The target is the microcompartment protein PduM from Enterococcus.

Target sequence: MDGKAISNCMVTMSAIRIGSKNMDELVERIISIINQREQNTLFLSCRTPSHINQGISGFLYNKQIHLTEVDILFLERFIKKDTEDPLVRWLYQSYDYDCRLTFELAFSNTDLIPNELFNECSVKLLNNQGKQYFLFPNKVITYQQIAMLTQEDILLLAAKQLVTDLAKDRLREKKVIVVERSSTLC

Starting minibinder sequence: SQAQLRRLAEQGAARIQELLAANGVDPFEETPEPRAIFFDVLKMTIEAKARLRVATGERPRFPRLR

All structures and binding effects described here are model predictions, and experiments might show something different.

## Candidate 1: position 46

Arginine in place of Ile46, in the binder's second helix, gives a large predicted loss against the starting design, which serves as the baseline. The isoleucine nestles among the target's Ile34, Arg37, Leu60 and Tyr97, whereas the arginine variant cannot be placed reliably on the target. A long, positive side chain probably suits neither these mostly nonpolar surroundings nor the like charge of Arg37.

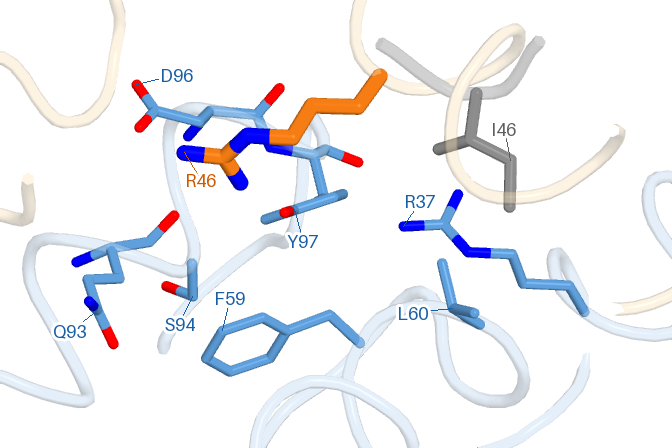
Arginine (orange) in place of Ile46 (gray), overlaid on the baseline pose, with target residues in blue, including Arg37, Leu60 and Tyr97. These views use one predicted model apiece and draw its polar contacts as dashes; only those that persist from model to model count as bonds in the text.

## Candidate 2: positions 12 and 38

Valine in place of Gly12 and methionine in place of Phe38 are together expected to hurt. In the baseline, Gly12 on the first helix just grazes the target's Ile30, while Phe38 on the second lies against target residues Leu26, Ile30 and Ile33. The candidate's binding geometry is uncertain. Valine may crowd a close approach, or flexible methionine may cover the patch less well than a flat ring.

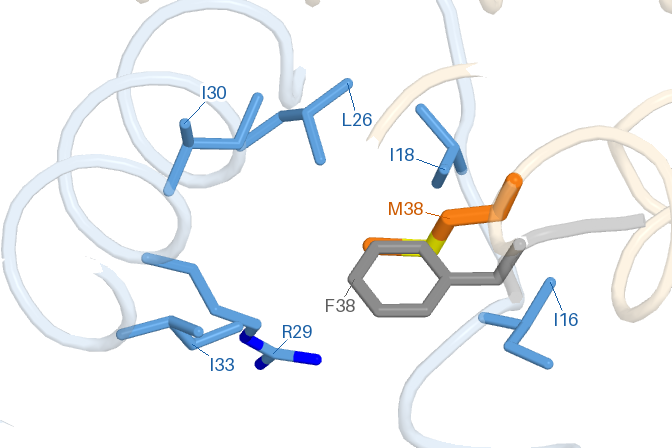
Methionine in place of Phe38, with target residues including Leu26, Ile30 and Ile33.

## Candidate 3: positions 14 and 46

Serine in place of Ala14, with threonine in place of Ile46, makes a poorer predicted binder. No dependable arrangement of the complex emerges. Ala14, on the first helix, only brushes the target's Met23, so suspicion falls on the well-surrounded Ile46, although the swaps are not separated here. Threonine keeps isoleucine's branching but is shorter and brings a hydroxyl into a largely hydrophobic site.

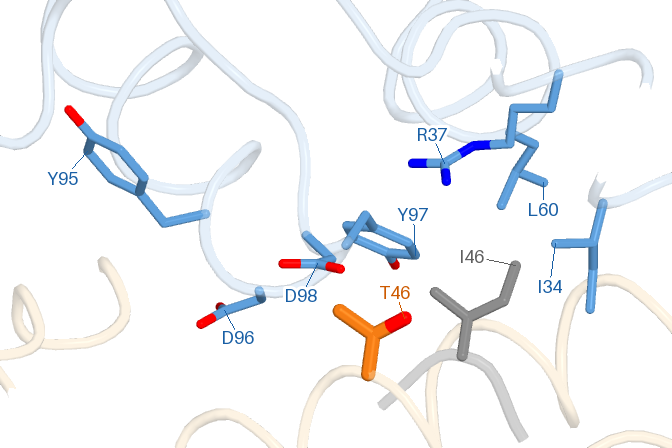
Threonine in place of Ile46, with target residues including Ile34, Arg37, Leu60 and Tyr97.

## Candidate 4: positions 10 and 63

Arginine in place of both Glu10 and Pro63 leaves predicted affinity about the same. On the first helix, Arg10 rests against the target's Val27 as the glutamate does, suggesting that this contact needs no particular charge. In the binder's tail, Pro63 skims the target's Tyr92, while Arg63 finds no lasting partner. The binder shifts, and its Leu42 and Leu65 give up contacts. Neither swap is kept.

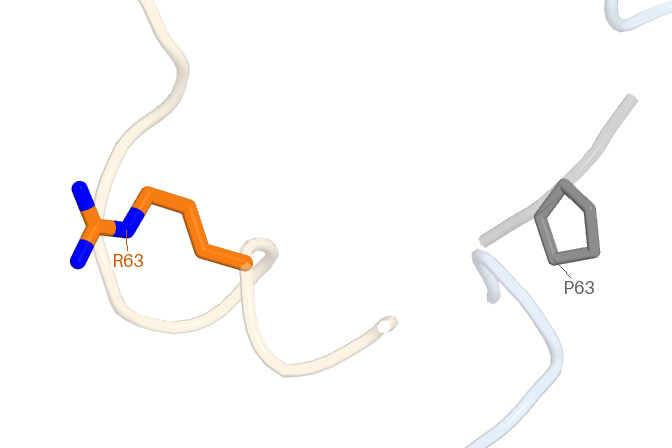
Arginine in place of Pro63, with the baseline overlaid on the new pose and no target residue near enough to draw.

## Candidate 5: position 64

Asparagine in place of Arg64 is expected to make little difference. The arginine's salt bridge to the target's Asp96 gives way to contact with target Phe134 and a hydrogen bond to the backbone of target Leu135. As the binder shifts, its Arg66 reaches the target's Phe134 and Asp153, while its Phe62 and Leu65 lose contacts. The tail seems to trade one resting place for a comparable one, and the baseline stands.

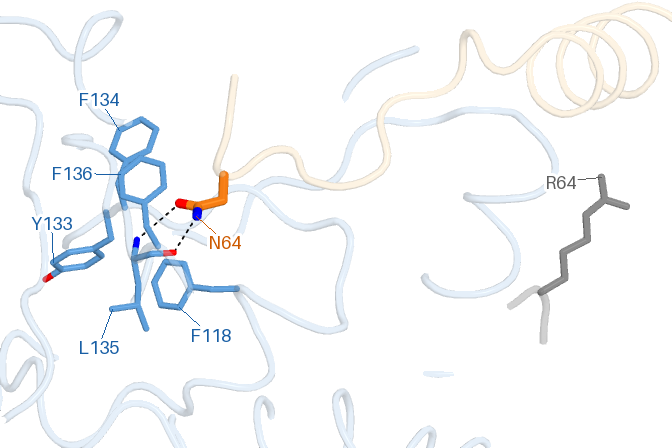
Asparagine in place of Arg64, with the baseline overlaid on the new pose and target residues including Phe134 and Leu135.

## Candidate 6: position 46

With serine in place of Ile46, the modelled interaction gets weaker. The complex is too uncertain to assign new contacts, but a small polar residue is unlikely to fill the space between the target's Ile34, Leu60 and Tyr97. Taken with the arginine and threonine variants, this single swap suggests that the site needs nonpolar bulk.

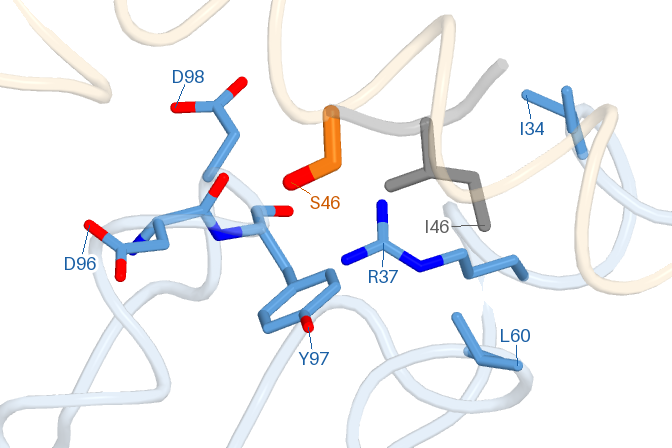
Serine in place of Ile46, overlaid on the baseline pose, with target residues including Ile34, Leu60 and Tyr97.

## Candidate 7: position 39

Methionine in place of Phe39, on the second helix, is predicted to be roughly neutral. The ring has only glancing contact with the target's Leu60 and Tyr61, whereas methionine settles against Tyr61. Meanwhile the binder's Arg59 comes near the target's Arg100, a like charge. These changes may cancel or simply matter little, and phenylalanine stays.

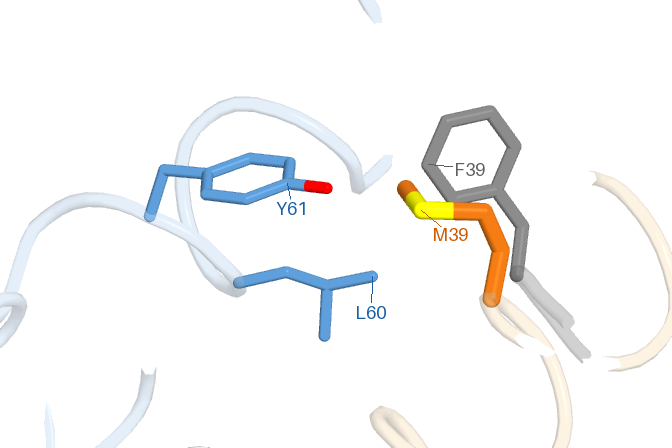
Methionine in place of Phe39, beside the target's Leu60 and Tyr61.

## Candidate 8: positions 38 and 63

Alanine in place of Phe38 and isoleucine in place of Pro63 are expected to reduce affinity sharply. The binder has no well-defined position on the target. A methyl group can hardly replace a ring spanning the target's Leu26, Ile30 and Ile33. Since the tail tolerates arginine at position 63 in candidate 4, the missing ring is the likelier cause, though it is not tested alone.

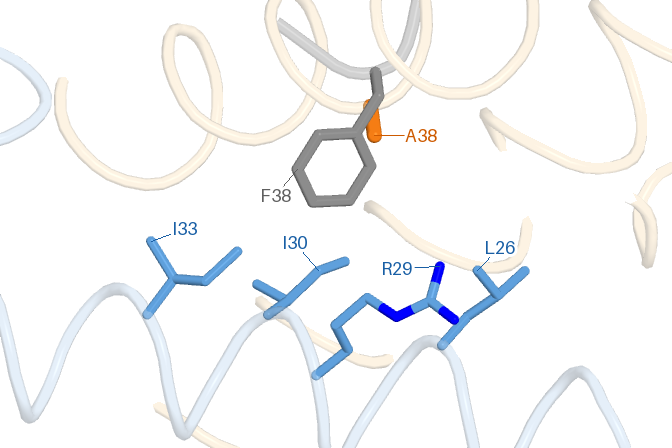
Alanine in place of Phe38, with the target's Leu26, Arg29, Ile30 and Ile33.

## Candidate 9: positions 5 and 28

Tyrosine in place of Leu5, with tryptophan in place of Phe28, brings a predicted loss. Leu5, early in the first helix, leans on the target's Ile31 and Ile34, while Phe28, in the loop between the helices, has no consistent partner in this baseline. The new contacts cannot be read with confidence. Both swaps add bulk, and either might be hard to accommodate.

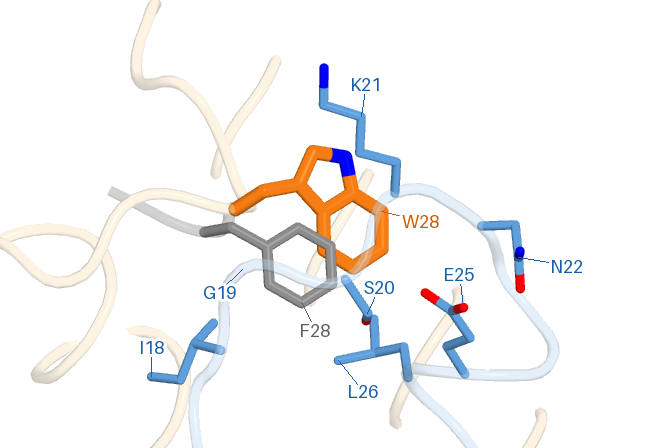
Tryptophan in place of Phe28, with target residues including Ile18, Asn22 and Leu26.

## Candidate 10: positions 6 and 49

Methionine in place of Arg6 and arginine in place of Lys49 leave the modelled interaction essentially as strong as before. Met6 keeps the first helix's contact with the target's Ile31 but forfeits a salt bridge to Glu28, and the binder's Gln2 loses its hydrogen bond to target Asn35. On the second helix, Arg49 preserves a salt bridge to target Glu38 and avoids the lysine's closeness to target Lys63. Reduced repulsion may offset the lost bonds. The baseline is unchanged.

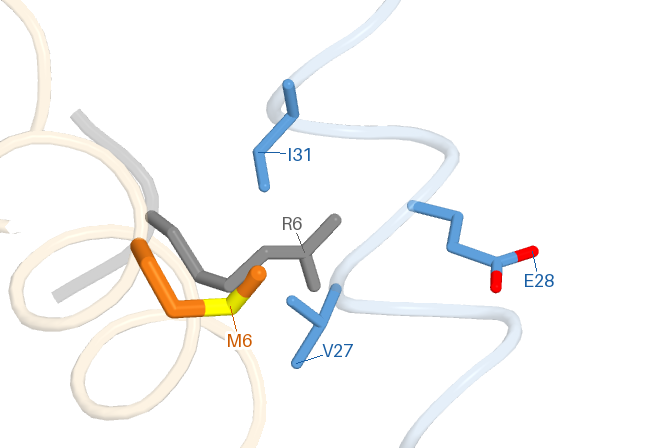
Methionine in place of Arg6, with the target's Val27, Glu28 and Ile31.

## Candidate 11: positions 5 and 60

Valine in place of Leu5, with phenylalanine in place of Pro60, is expected to hurt. How this candidate sits on the target is unclear. Valine is shorter than leucine and less favorable in a helix, so it may reach the target's Ile31 and Ile34 poorly. Pro60 makes no persistent target contact, but replacing it could alter the shape of the tail.

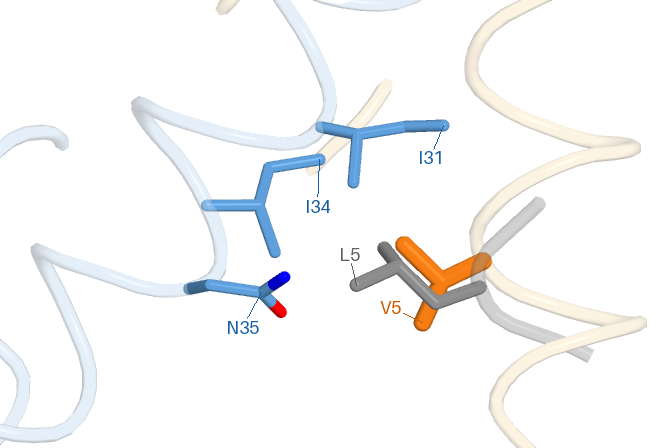
Valine in place of Leu5, with the target's Ile31, Ile34 and Asn35.

## Candidate 12: positions 5 and 38

Phenylalanine in place of Leu5 and tyrosine in place of Phe38 make a far poorer predicted binder. Both original residues meet the nonpolar face of the target helix running through Leu26 and Ile34, and their replacements yield no trustworthy complex. A ring may fit badly at position 5, or tyrosine's hydroxyl may be costly to bury at position 38. Every candidate altering either position fares worse, though always with a second swap present.

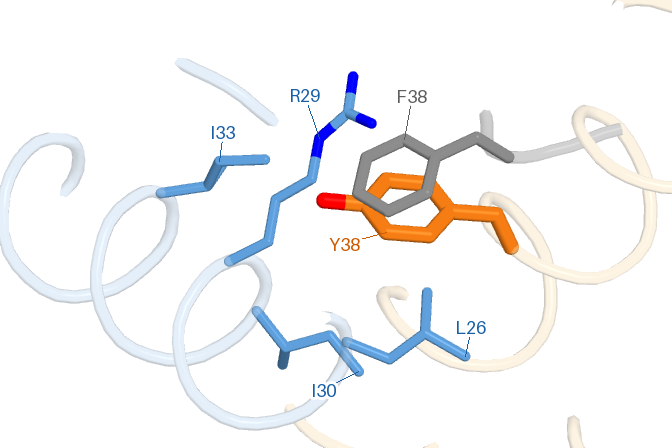
Tyrosine in place of Phe38, with the target's Leu26, Arg29, Ile30 and Ile33.

## Candidate 13: position 62

Proline in place of Phe62, in the tail, gives a large predicted gain. Phenylalanine touches the target's Tyr95 and Ser122, and proline keeps only Tyr95, so the benefit probably arises nearby. The binder's Arg59 now lies against target Asp98, albeit near the like-charged Arg100, and the backbone of its Arg64 hydrogen-bonds to target Lys81. The salt bridge from binder Lys49 to target Glu38 disappears.

Proline restricts backbone rotation and may hold the tail in a shape that suits this surface, lowering the cost of ordering it on binding. This candidate becomes the baseline.

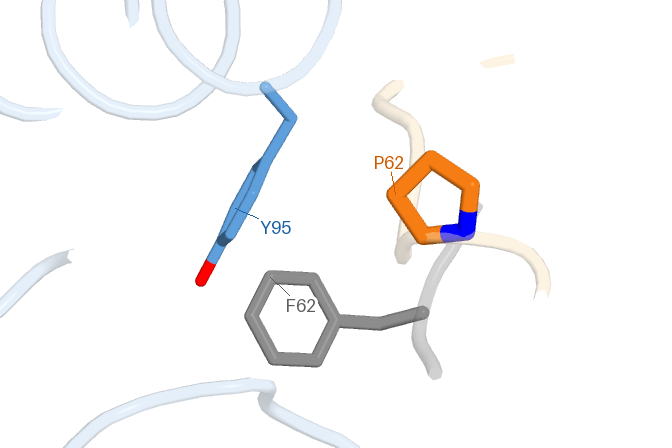
Proline in place of Phe62 beside the target's Tyr95, with the earlier binder overlaid on the new pose.

## Candidate 14: positions 26 and 43

With leucine in place of the binder's Asp26 and phenylalanine in place of Lys43, the modelled interaction gets much weaker. Loop position 26 has no regular target partner either way. On the second helix, Phe43 keeps lysine's contacts with the target's Ile56, Leu60 and Tyr97 and adds Phe59. However, the binder's Phe39, which in this baseline rests on target Ile56 and Ser57, loses both, and its Leu42 trades target Tyr61 for Ile30. Despite contacts gained elsewhere, the ring may displace its neighbors, or the loop may depend on its aspartate.

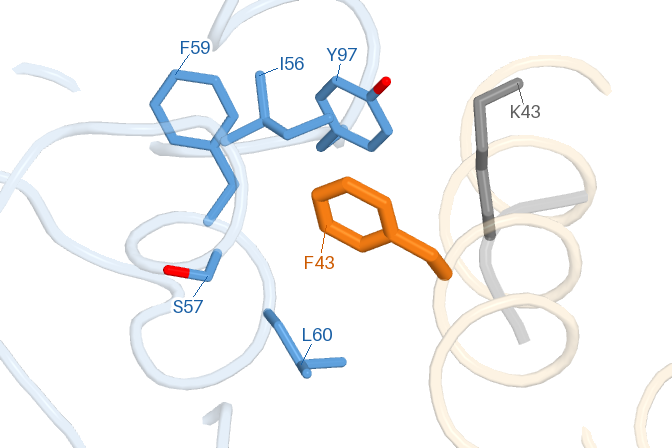
Phenylalanine in place of Lys43, with the target's Ile56, Ser57, Phe59, Leu60 and Tyr97.

## Candidate 15: positions 35 and 43

Glutamate in place of Arg35 and alanine in place of Lys43, both on the second helix, are expected to enhance affinity. Arg35 has no stable partner, whereas Glu35 forms a salt bridge with the target's Arg29. Ala43 retains only the contact with target Leu60. The binder's Glu47 loses its hydrogen bond to target Tyr97 and approaches the like-charged Asp96. The new charge pair, less crowding at position 43, or both may outweigh those costs. Both swaps enter the baseline.

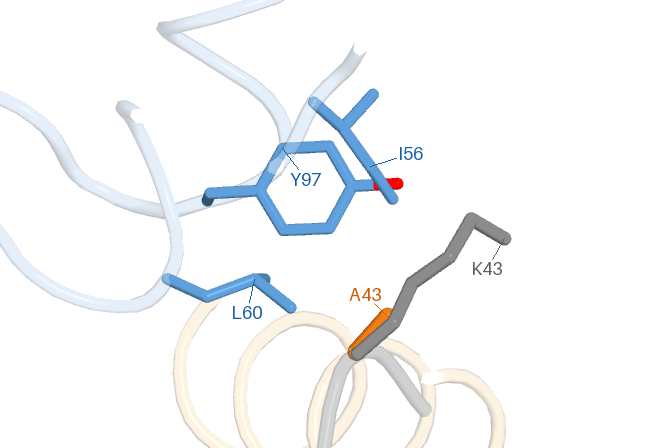
Alanine in place of Lys43, with the target's Ile56, Leu60 and Tyr97.

## Candidate 16: positions 9 and 39

Tyrosine in place of Ala9, with leucine in place of Phe39, produces a large predicted loss. Ala9 fits against the target's Ile30 and Ile31, while tyrosine spreads over Met23, Leu26, Val27 and Ile30. The binder shifts, its Arg6 loses the salt bridge to target Glu28, and its Glu10 and Ala13 lose contacts, as though the ring wedges the first helix away. Leu39 merely skims the target's Leu60 and Tyr61, where phenylalanine covers Ile56, Ser57 and Leu60. Either swap could be responsible.

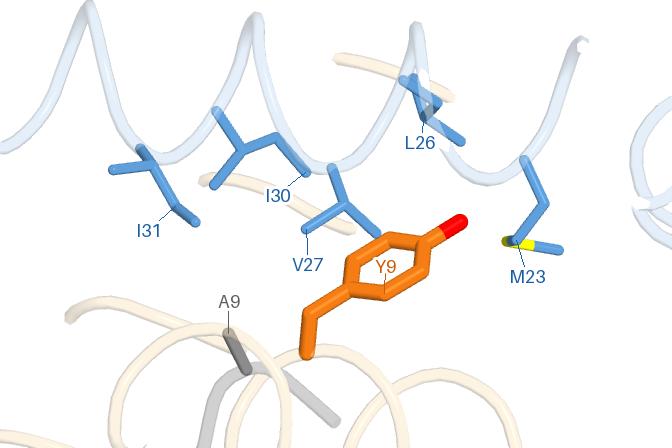
Tyrosine in place of Ala9, with the target's Met23, Leu26, Val27, Ile30 and Ile31.

## Candidate 17: positions 28 and 34

Asparagine in place of Phe28 and phenylalanine in place of Pro34 make a better predicted binder. In this baseline the loop's Phe28 touches the target's Ala15. Asn28 instead lies against target Ile18 and hydrogen-bonds to Asn22, a pairing that a phenyl ring cannot offer. On the second helix, Phe34 lightly meets the target's Leu26 and Arg29, where proline has no lasting contact. The hydrogen bond is a plausible contributor, but the effects cannot be separated. Both swaps are kept.

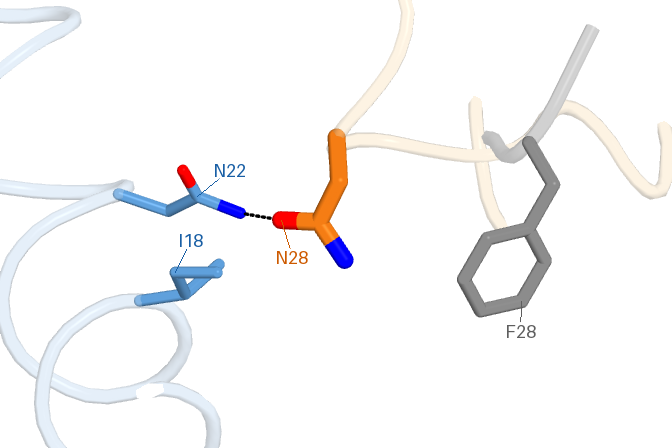
Asparagine in place of Phe28 near the target's Ile18 and Asn22, with the earlier binder overlaid on the new pose.

## Candidate 18: positions 6 and 10

Leucine in place of both Arg6 and Glu10 is expected neither to help nor to hurt appreciably. Leu6 gives up the salt bridge to the target's Glu28 and only grazes Val27 and Ile31. Leu10 maintains the contact with target Val27, and the binder's Leu42 parts from target Ile34. As in candidates 4 and 10, the original charges appear dispensable. The swaps are not adopted.

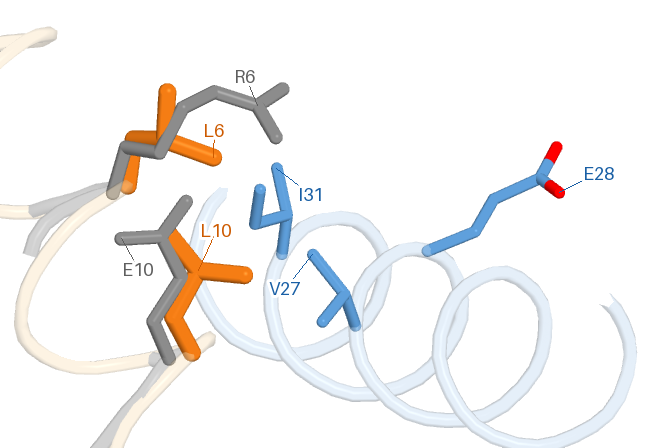
Leucine in place of Arg6 and Glu10, with the target's Val27, Glu28 and Ile31.

## What PduM wants from a binder

Candidate 17 is the best design overall and a far better predicted binder than the start. It carries Asn28, Phe34, Glu35, Ala43 and Pro62.

Final sequence: SQAQLRRLAEQGAARIQELLAANGVDPNEETPEFEAIFFDVLAMTIEAKARLRVATGERPRPPRLR

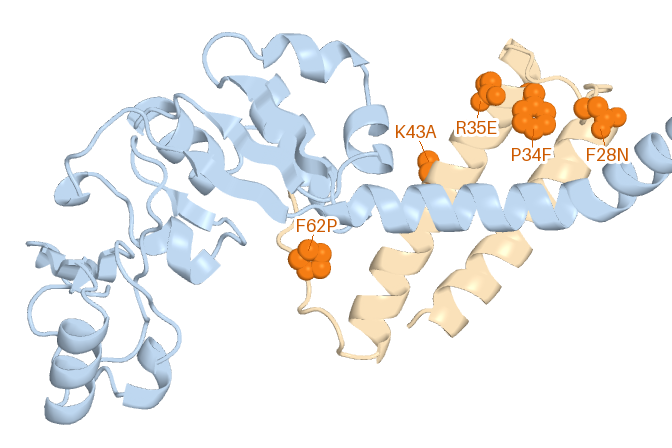
The final complex, with the target pale blue, the binder pale orange and side chains that differ from the start as orange spheres.

The predictions favor a closely fitted nonpolar surface against the target's Leu26, Ile30, Ile31, Ile33, Ile34, Leu60 and Tyr97. The binder supplies it mainly through Leu5 and Ala9 on the first helix and Phe38, Phe39, Leu42 and Ile46 on the second. The evidence is firmest for Ile46, where polar and charged replacements all reduce predicted affinity. Paired swaps suggest keeping leucine at position 5 and phenylalanine at 38, and keeping positions 9 and 43 small, since aromatic rings there add contacts yet accompany large predicted losses.

Around this core, the predictions clearly favor proline at binder position 62. They also favor Glu35 opposite the target's Arg29, tested together with Ala43, and Asn28 beside the target's Asn22, tested together with Phe34. Binder positions 6 and 10 accept both charged and nonpolar side chains with little change in predicted affinity.